The target is immunity protein Imm1 from Micromonosporaceae: MTEIVWGGGAGESAFVTAASVRSVLVELDRSAVAFPFIAEVVIENGDSLGIALGRVKSVLNFVSASKKPPYLASEGRSPAAGDGVVRFDYFGSATEFPSWQEIPMSDAMDAVCNFVATGVRPDSVAWTEV

The starting nanobody, numbered sequentially rather than by an antibody scheme: QLQLVESGGGLVQAGGSMRLSCAASGTSLLPKVGWHRQAPGKQRELVARIFIGATSYDDSVKGRFTISRDNTKNTVYLQMNSLKVEDTAVYYCAAVEFYDPRGSADYFDYWGQGTQVTVSS

Co-folded model of the target and the binder:
Amino acid sequence: MTEIVWGGGAGESAFVTAASVRSVLVELDRSAVAFPFIAEVVIENGDSLGIALGRVKSVLNFVSASKKPPYLASEGRSPAAGDGVVRFDYFGSATEFPSWQEIPMSDAMDAVCNFVATGVRPDSVAWTEV
Amino acid sequence: QLQLVESGGGLVQAGGSMRLSCAASGTSLLPKVGWHRQAPGKQRELVARIFIGATSYDDSVKGRFTISRDNTKNTVYLQMNSLKVEDTAVYYCAAVEFYDPRGSADYFDYWGQGTQVTVSS
């Protein structure tokens, strides 16, 4: 069973399916506009995909069930243009991500939907080891 | 069992630079590793955290300190530039063995013994 988790120590979560996950992401993204945050999508085998919500662009981070390296981050299609940081709340902590990790929100949501449907890290995203 | 060993501390003049290392043994460093410091007579405070593809810094060190990780060497670094006398402290590396994204952002299971950094005027 797949779960989306956000909100840090106070912890909110929802169970999702391949059919429901997009509508849940859209609702969370809308709610995150005032205070952008990371949500973690955890599938049954324990692999997890973090998605940044509340901004025009998103960031994806992937961690396998083992929680060991390699850790993977999304890479934007034109990373040479990104030389700063973008900030999201990550479970109660203001957290900086290199802007080269940013991808369009639509691409990020499509990747999460694919991940939930297939159980496999989506290949539509260029991944860089971090 | 995860063990953490800090190194690289010592005496440095104000305005100088120093790099601390935190080497892990027993298992791989996991997605969340932090550097903490404790000055004489003060409580231990988080200085920097590396968290998968992201970092977080205390305001007092932003722009001066950089945390980084080399997963092939199972090591986390703290590059400290433009050092001030106020940065004088024992610096501790901390990590979790089993990262759970549902857990507290500030929770760490394992702590090193610390390395002294002394900044002289």

Every structure and outcome here reflects a computed view of the interface, not a laboratory measurement.

## Variant 1: Ala54Ile

Ala54, in the binder's CDR2 loop, rests against target Phe97. Introduced into this binder, Ala54Ile is a large setback for predicted binding. No reliable bound arrangement emerges, which suggests that a branched side chain is too bulky here. The starting design stays.

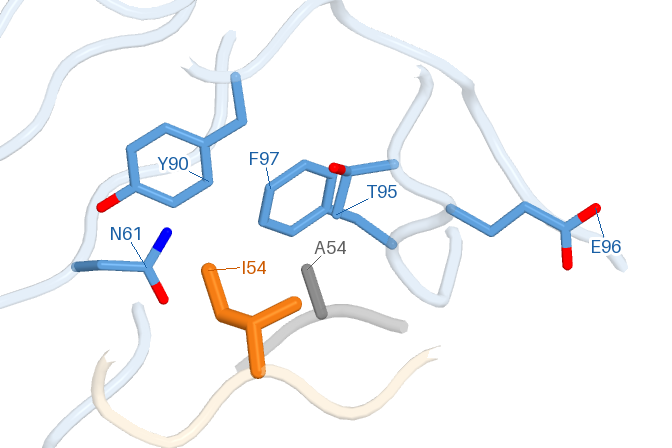
Ala54Ile near target Tyr90 and Phe97, with the old side chain gray, the new one orange and target residues blue. Throughout, dashed lines are the polar contacts of just the one model drawn; only those that persist from model to model count as bonds in the text.

## Variant 2: Leu30Ser/Ala54Phe

Leu30 in CDR1 only grazes target Tyr71, while Ala54 meets target Phe97. With Leu30Ser/Ala54Phe, predicted target engagement falls below that of the starting design. The binder's placement is uncertain, and crowding at position 54 is plausible but cannot be separated from the serine's effect. Neither swap is kept.

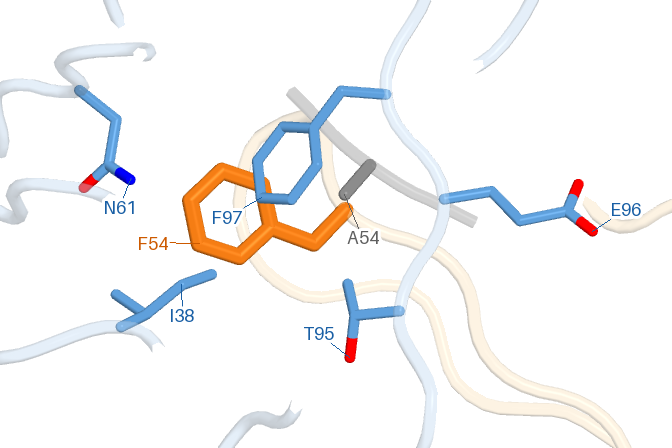
Ala54Phe beside target Thr95, Glu96 and Phe97.

## Variant 3: Pro31Phe/Ala54Phe

The same Ala54 swap now accompanies replacement of CDR1's Pro31, which lies against target Tyr71. The modelled hold on the target becomes far looser, and both swaps are dropped. There is no dependable structure to inspect, though either new ring might obstruct a close approach.

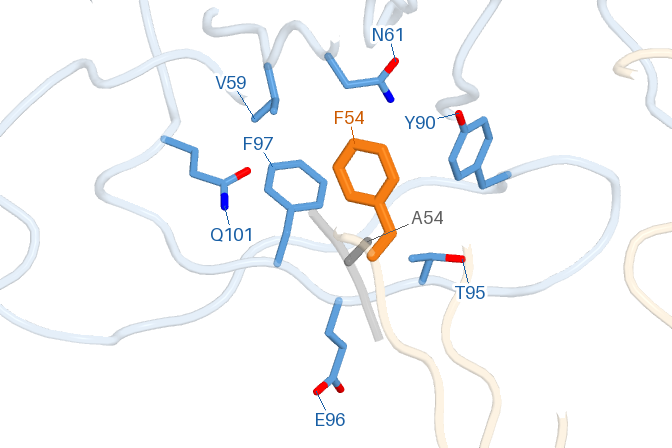
Ala54Phe among target Asn61, Tyr90 and Phe97.

## Variant 4: Phe51Ile/Gly53Ile/Ala54Phe

In CDR2, Phe51 touches target Tyr90, Gly53 hydrogen-bonds through its backbone to target Asn61 and Gln101, and Ala54 touches target Phe97. When all three swaps are applied, contact is predicted to weaken sharply, so the starting design remains. The binder finds no convincing placement. An enlarged residue 54, common to every variant so far, is the likeliest cause.

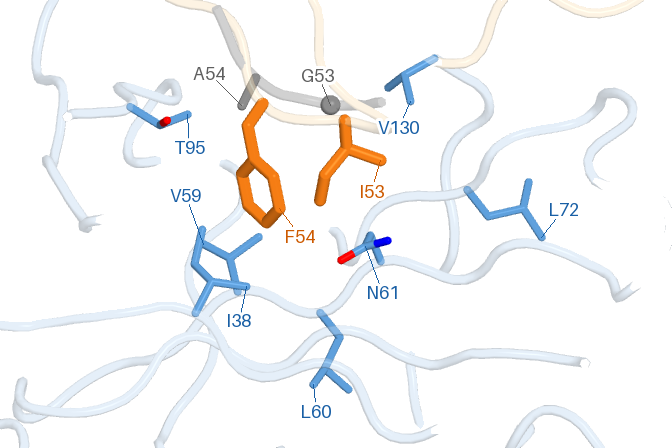
Gly53Ile and Ala54Phe with target Asn61, Thr95 and Val130.

## Variant 5: Leu30Val/Pro101Phe

Binder Leu30 skims target Tyr71, and Pro101 in CDR3 sits against target Glu40 and Phe91. The Leu30Val/Pro101Phe form is predicted to grip more tightly and becomes the best design so far.

Phe101 keeps the proline's partners and adds target Val5 and Val42, while binder Phe51 picks up target Thr95. Val30 remains peripheral, so the gain probably comes from the new ring covering nonpolar surface, although the swaps are not tested separately.

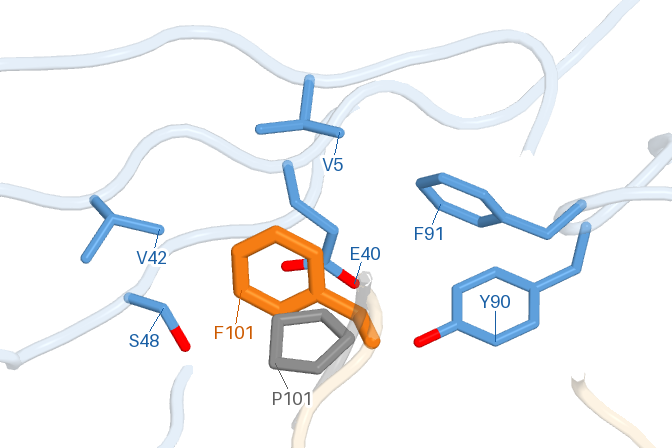
Pro101Phe with target Val5, Glu40, Val42 and Phe91.

## Variant 6: Tyr99Ala/Phe101Trp

In CDR3, Tyr99 hydrogen-bonds to target Tyr90, and Phe101 covers target Val5, Glu40, Val42 and Phe91. The double substitution reduces predicted affinity and is set aside. Ala99 makes no lasting contact, and Trp101 loses both valines despite its larger ring. The missing hydrogen bond, a poorer ring fit or both could be responsible.

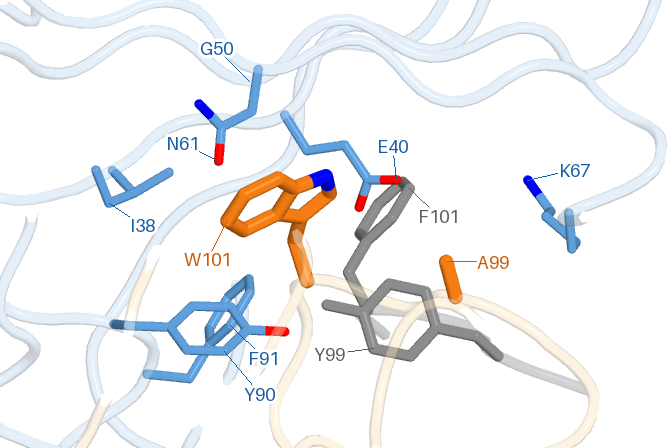
Tyr99Ala and Phe101Trp near target Glu40, Tyr90 and Phe91.

## Variant 7: Ala54Asp/Tyr57Phe

In CDR2, Ala54 contacts target Phe97 and Tyr57 brushes target Glu96. Introducing Ala54Asp/Tyr57Phe is a major setback for computed binding, and neither swap is retained. No trustworthy complex results. Burying a carboxylate beside an aromatic ring and near an acidic residue would be costly, which casts suspicion on the aspartate.

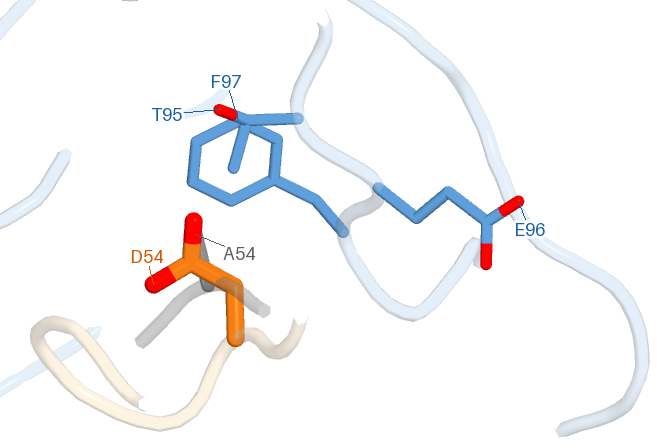
Ala54Asp beside target Thr95, Glu96 and Phe97.

## Variant 8: Gly53Ile

Binder Gly53 has no side chain and reaches target Asn61 and Gln101 through backbone hydrogen bonds. With Gly53Ile alone, predicted engagement improves over the best design so far, and the swap is carried forward.

Ile53 trades those bonds for packing against target Pro98, Trp100 and Val130, and neighboring binder Ile52 gains target Tyr71. Filling this hydrophobic space apparently outweighs the lost bonds. Variant 4 contains the same swap, showing how a group of edits can hide a useful one.

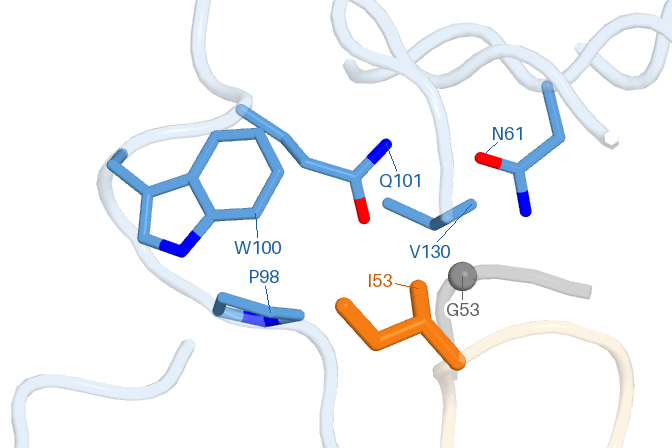
Gly53Ile with target Asn61, Pro98, Trp100, Gln101 and Val130.

## Variant 9: Phe51Ile

Binder Phe51 leans on target Tyr90. Changing it to isoleucine tightens the modelled hold, and Ile51 is kept. It touches the same tyrosine, while binder Ser56 gains a hydrogen bond to the backbone of target Ala94 and CDR3 gives up a little packing. The smaller side chain may let CDR2 settle more comfortably.

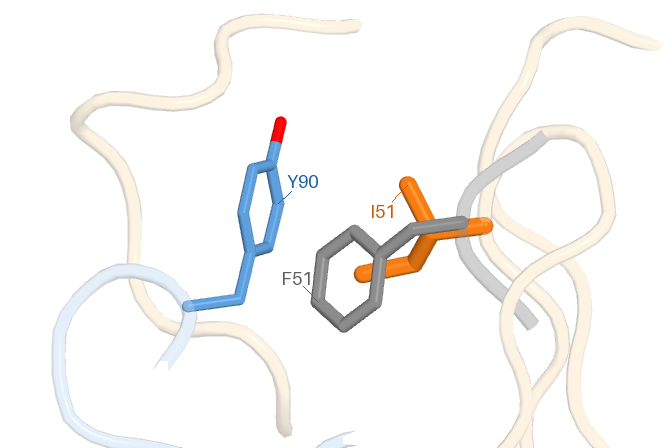
Phe51Ile against target Tyr90.

## Variant 10: Ala54Phe/Phe101Pro

Binder Ala54 adjoins target Phe97, and Phe101 spans target Val5, Glu40, Val42, Tyr90 and Phe91. When Ala54Phe/Phe101Pro is applied, contact is expected to weaken greatly, so both are discarded. No credible bound position is found. The pair probably crowds CDR2 while stripping away CDR3's aromatic anchor.

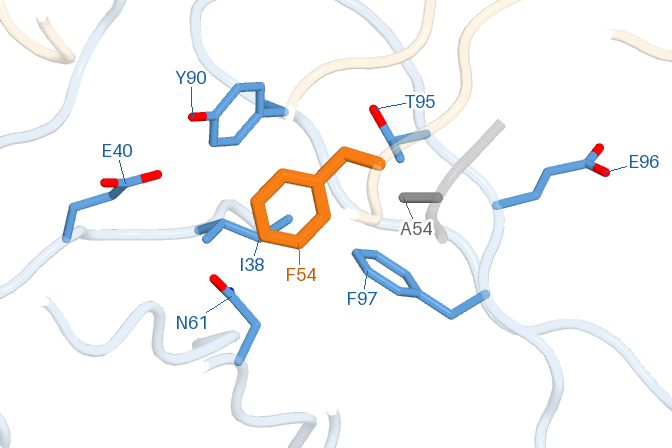
Ala54Phe near target Glu40, Tyr90 and Phe97.

## Variant 11: Phe98Gly/Gly103Glu/Ser104Tyr

None of the CDR3 residues Phe98, Gly103 and Ser104 touches the target consistently. The triply swapped form is predicted to grip more tightly and becomes the best design so far.

Glu103 forms a backbone-to-backbone hydrogen bond with target Gly9, and Tyr104 lies against that glycine. Gly98 makes no stable contact. Elsewhere, binder Ile51, Ala54 and Tyr99 gain target Phe91, Tyr90 and Lys67, respectively. A reshaped CDR3 could explain these scattered gains, but no single swap can take the credit.

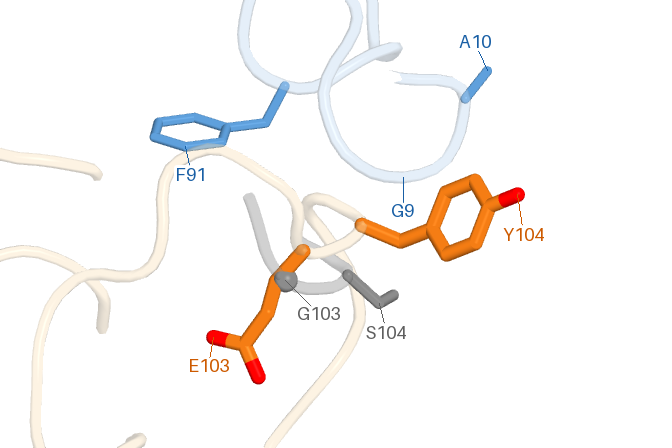
Gly103Glu and Ser104Tyr with target Gly9, Ala10 and Phe91.

## Variant 12: Ile52Leu/Ile53Thr/Phe101Glu

Binder Ile52 contacts target Asn61, Val63 and Tyr71. Ile53 occupies the patch around target Trp100, and Phe101 the one around target Val42. These substitutions reduce predicted affinity and are not adopted.

Leu52 keeps the same partners, and Thr53 adds a hydrogen bond to target Gln101. Glu101 loses target Phe91 but forms a hydrogen bond to target Ser48 and a salt bridge to target Lys67. The new polar bonds may not repay the cost of pulling these groups out of water.

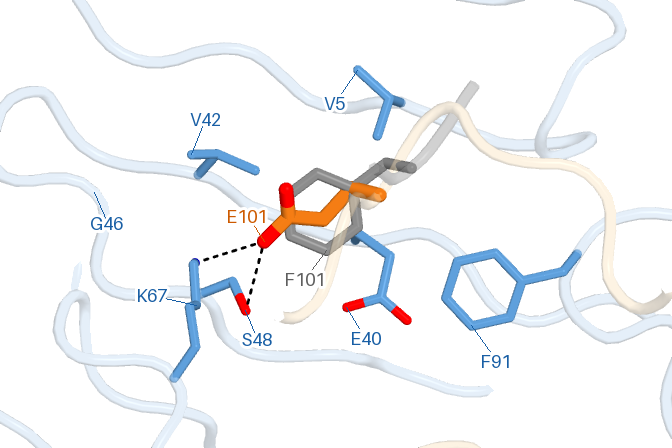
Phe101Glu with target Val42, Ser48, Lys67 and Phe91.

## Variant 13: Ile53Met/Arg102Leu

Binder Ile53 sits against target Pro98, Trp100 and Val130. Arg102 in CDR3 forms a salt bridge with target Glu3, touches target Val5, and hydrogen-bonds to target Gly9 and Ser13. Introduced together, the swaps are a large setback for predicted binding and are dropped.

Met53 retains its patch, but Leu102 abandons the arginine's partners for target Glu40 and Phe91. Losing that polar network is the likelier cause.

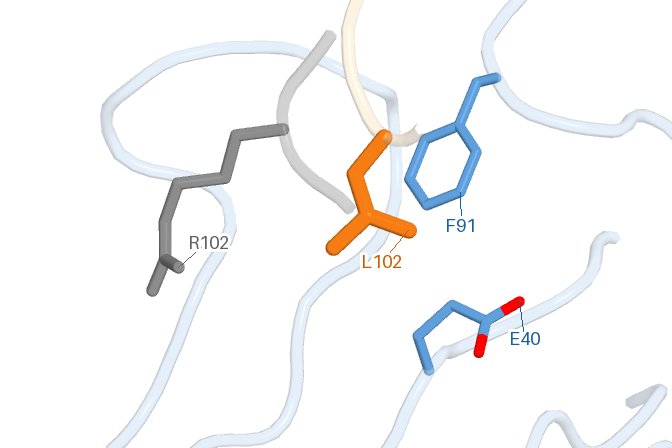
Arg102Leu near target Glu40 and Phe91, with the old binder overlaid on the new pose.

## Variant 14: Ile51Leu

Binder Ile51 nestles against target Tyr90 and Phe91. With Ile51Leu, computed engagement falls far below that of the best design so far, so isoleucine stays. Leucine touches the same residues, leaving the result unexplained by contacts. Where the side chain branches may matter.

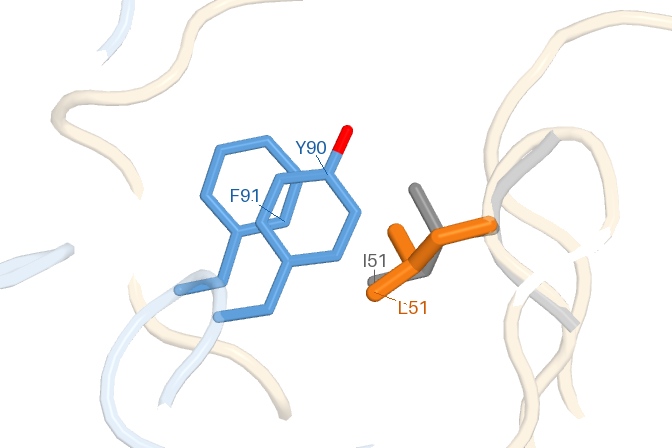
Ile51Leu beside target Tyr90 and Phe91.

## Variant 15: Pro31Val/Ile53Asn/Asp100Ser

Binder Pro31 meets target Tyr71, Ile53 covers the patch around target Trp100, and CDR3's Asp100 grazes target Phe91. Changing all three loosens the predicted hold, and none is kept.

Val31 still meets the tyrosine, and Ser100 has no persistent partner. Asn53 hydrogen-bonds to target Asn61 and Gln101 but leaves target Pro98 and Trp100, again suggesting that nonpolar packing serves better here. Binder Leu29 also loses its backbone bond to target Tyr71.

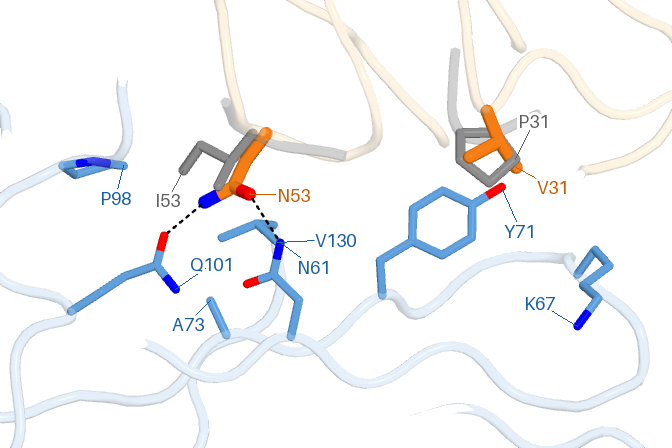
Pro31Val and Ile53Asn with target Asn61, Tyr71 and Gln101.

## Variant 16: Pro31Asp/Asp100Tyr/Arg102Tyr

Binder Pro31 rests on target Tyr71, Asp100 skims target Phe91, and Arg102 pairs with target Glu3. When these swaps are applied, contact is predicted to weaken severely, and they are rejected.

Asp31 stays on the tyrosine and adds a backbone bond to it, though binder Leu29 loses its own. Both new tyrosines make only glancing contact. Removing the arginine's salt bridge and hydrogen bonds plausibly accounts for much of the drop.

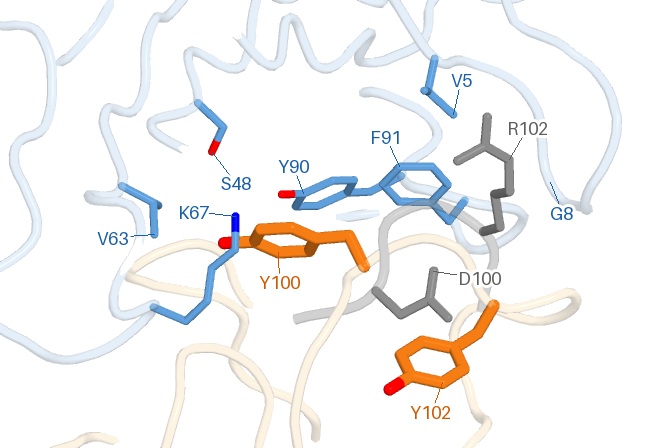
Asp100Tyr and Arg102Tyr near target Gly8, Lys67, Tyr90 and Phe91.

## Variant 17: Pro31Phe/Ala105Gly

Binder Pro31 touches target Tyr71, while Ala105 in CDR3 holds target Phe91 through packing and a backbone-to-backbone hydrogen bond. The Pro31Phe/Ala105Gly form is modelled to grip far less tightly and is left behind.

Phe31 keeps the tyrosine contact, but Gly105 loses its bond and most of its packing. Binder Arg49 and Arg102 also lose bonds to target Ser93 and Ser13, respectively. Removing a proline and adding a glycine may leave both loops too flexible.

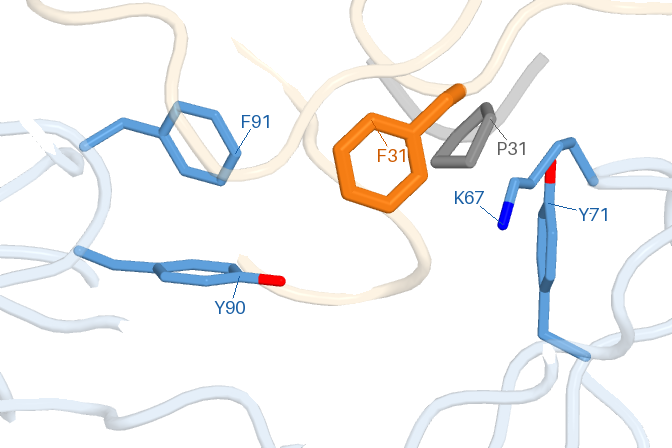
Pro31Phe with target Lys67, Tyr71, Tyr90 and Phe91.

## Variant 18: Ser56Asn/Arg102Asn/Tyr104Asn

Binder Ser56 bonds to the backbone of target Ala94, Arg102 engages target Glu3, Val5, Gly9 and Ser13, and Tyr104 covers target Gly9. The triple substitution reduces predicted affinity and is not retained.

Asn56 keeps the backbone bond and adds one to target Ser93, but Asn102 and Asn104 scarcely reach the target. The shorter side chains probably cost CDR3 more than CDR2 gains.

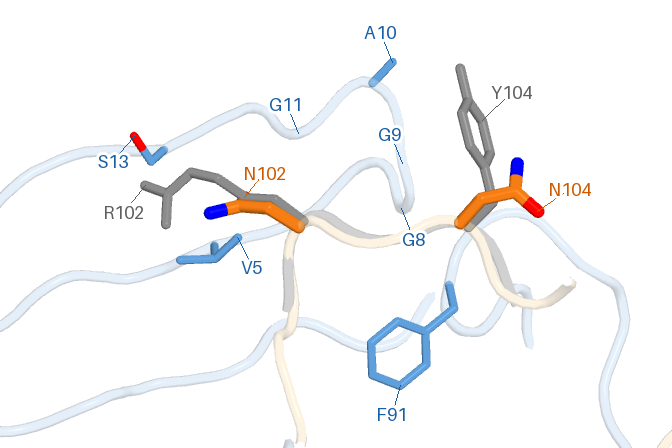
Arg102Asn and Tyr104Asn near target Val5, Gly9, Ser13 and Phe91.

## What the predictions favor

The best design overall is variant 11, which carries Leu30Val/Phe51Ile/Gly53Ile/Phe98Gly/Pro101Phe/Gly103Glu/Ser104Tyr and is predicted to bind far better than the start.

Its sequence is: QLQLVESGGGLVQAGGSMRLSCAASGTSLVPKVGWHRQAPGKQRELVARIIIIATSYDDSVKGRFTISRDNTKNTVYLQMNSLKVEDTAVYYCAAVEGYDFREYADYFDYWGQGTQVTVSS

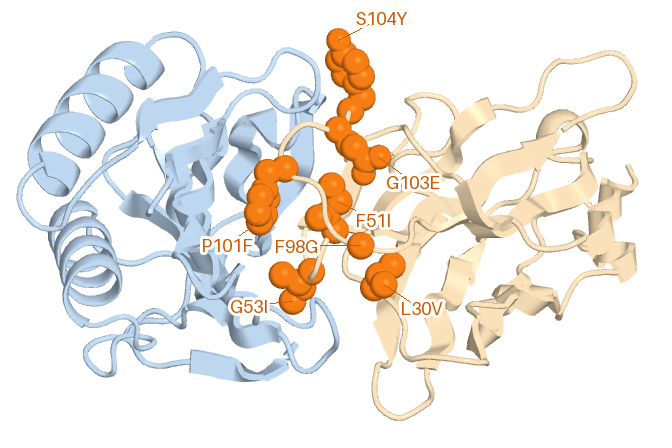
The final complex, with the target pale blue, the binder pale orange and side chains that differ from the start as orange spheres.

In CDR2, the predictions favor closely fitted nonpolar side chains: Ile51 against target Tyr90 and Phe91, Ile52 against target Val63 and Tyr71, and Ile53 against target Pro98, Trp100 and Val130. Binder position 54 does best as a small alanine, since every variant that replaces it fares worse. Binder Arg49, Thr55 and Ser56 add hydrogen bonds along the target strand from Ser93 to Glu96.

In CDR3, they favor phenylalanine at 101 to cover target Val5, Val42 and Phe91, and arginine at 102 to reach target Glu3 and Ser13. Binder Glu103 and Tyr104 meet the target's Gly9 loop, while Tyr99 and Ala105 hold target Tyr90 and Phe91. In CDR1, Leu29 and Pro31 secure target Tyr71.

The predictions argue against leucine at binder position 51 and bulk at 54. With less certainty, because the swaps come in groups, they also disfavor charge at 54, polar replacements at 53 or 101, tryptophan at 101, and the loss of Pro31, Tyr99, Arg102 or Ala105. On this target's hydrophobic patches, a well-fitting shape appears to be worth more than extra hydrogen bonds.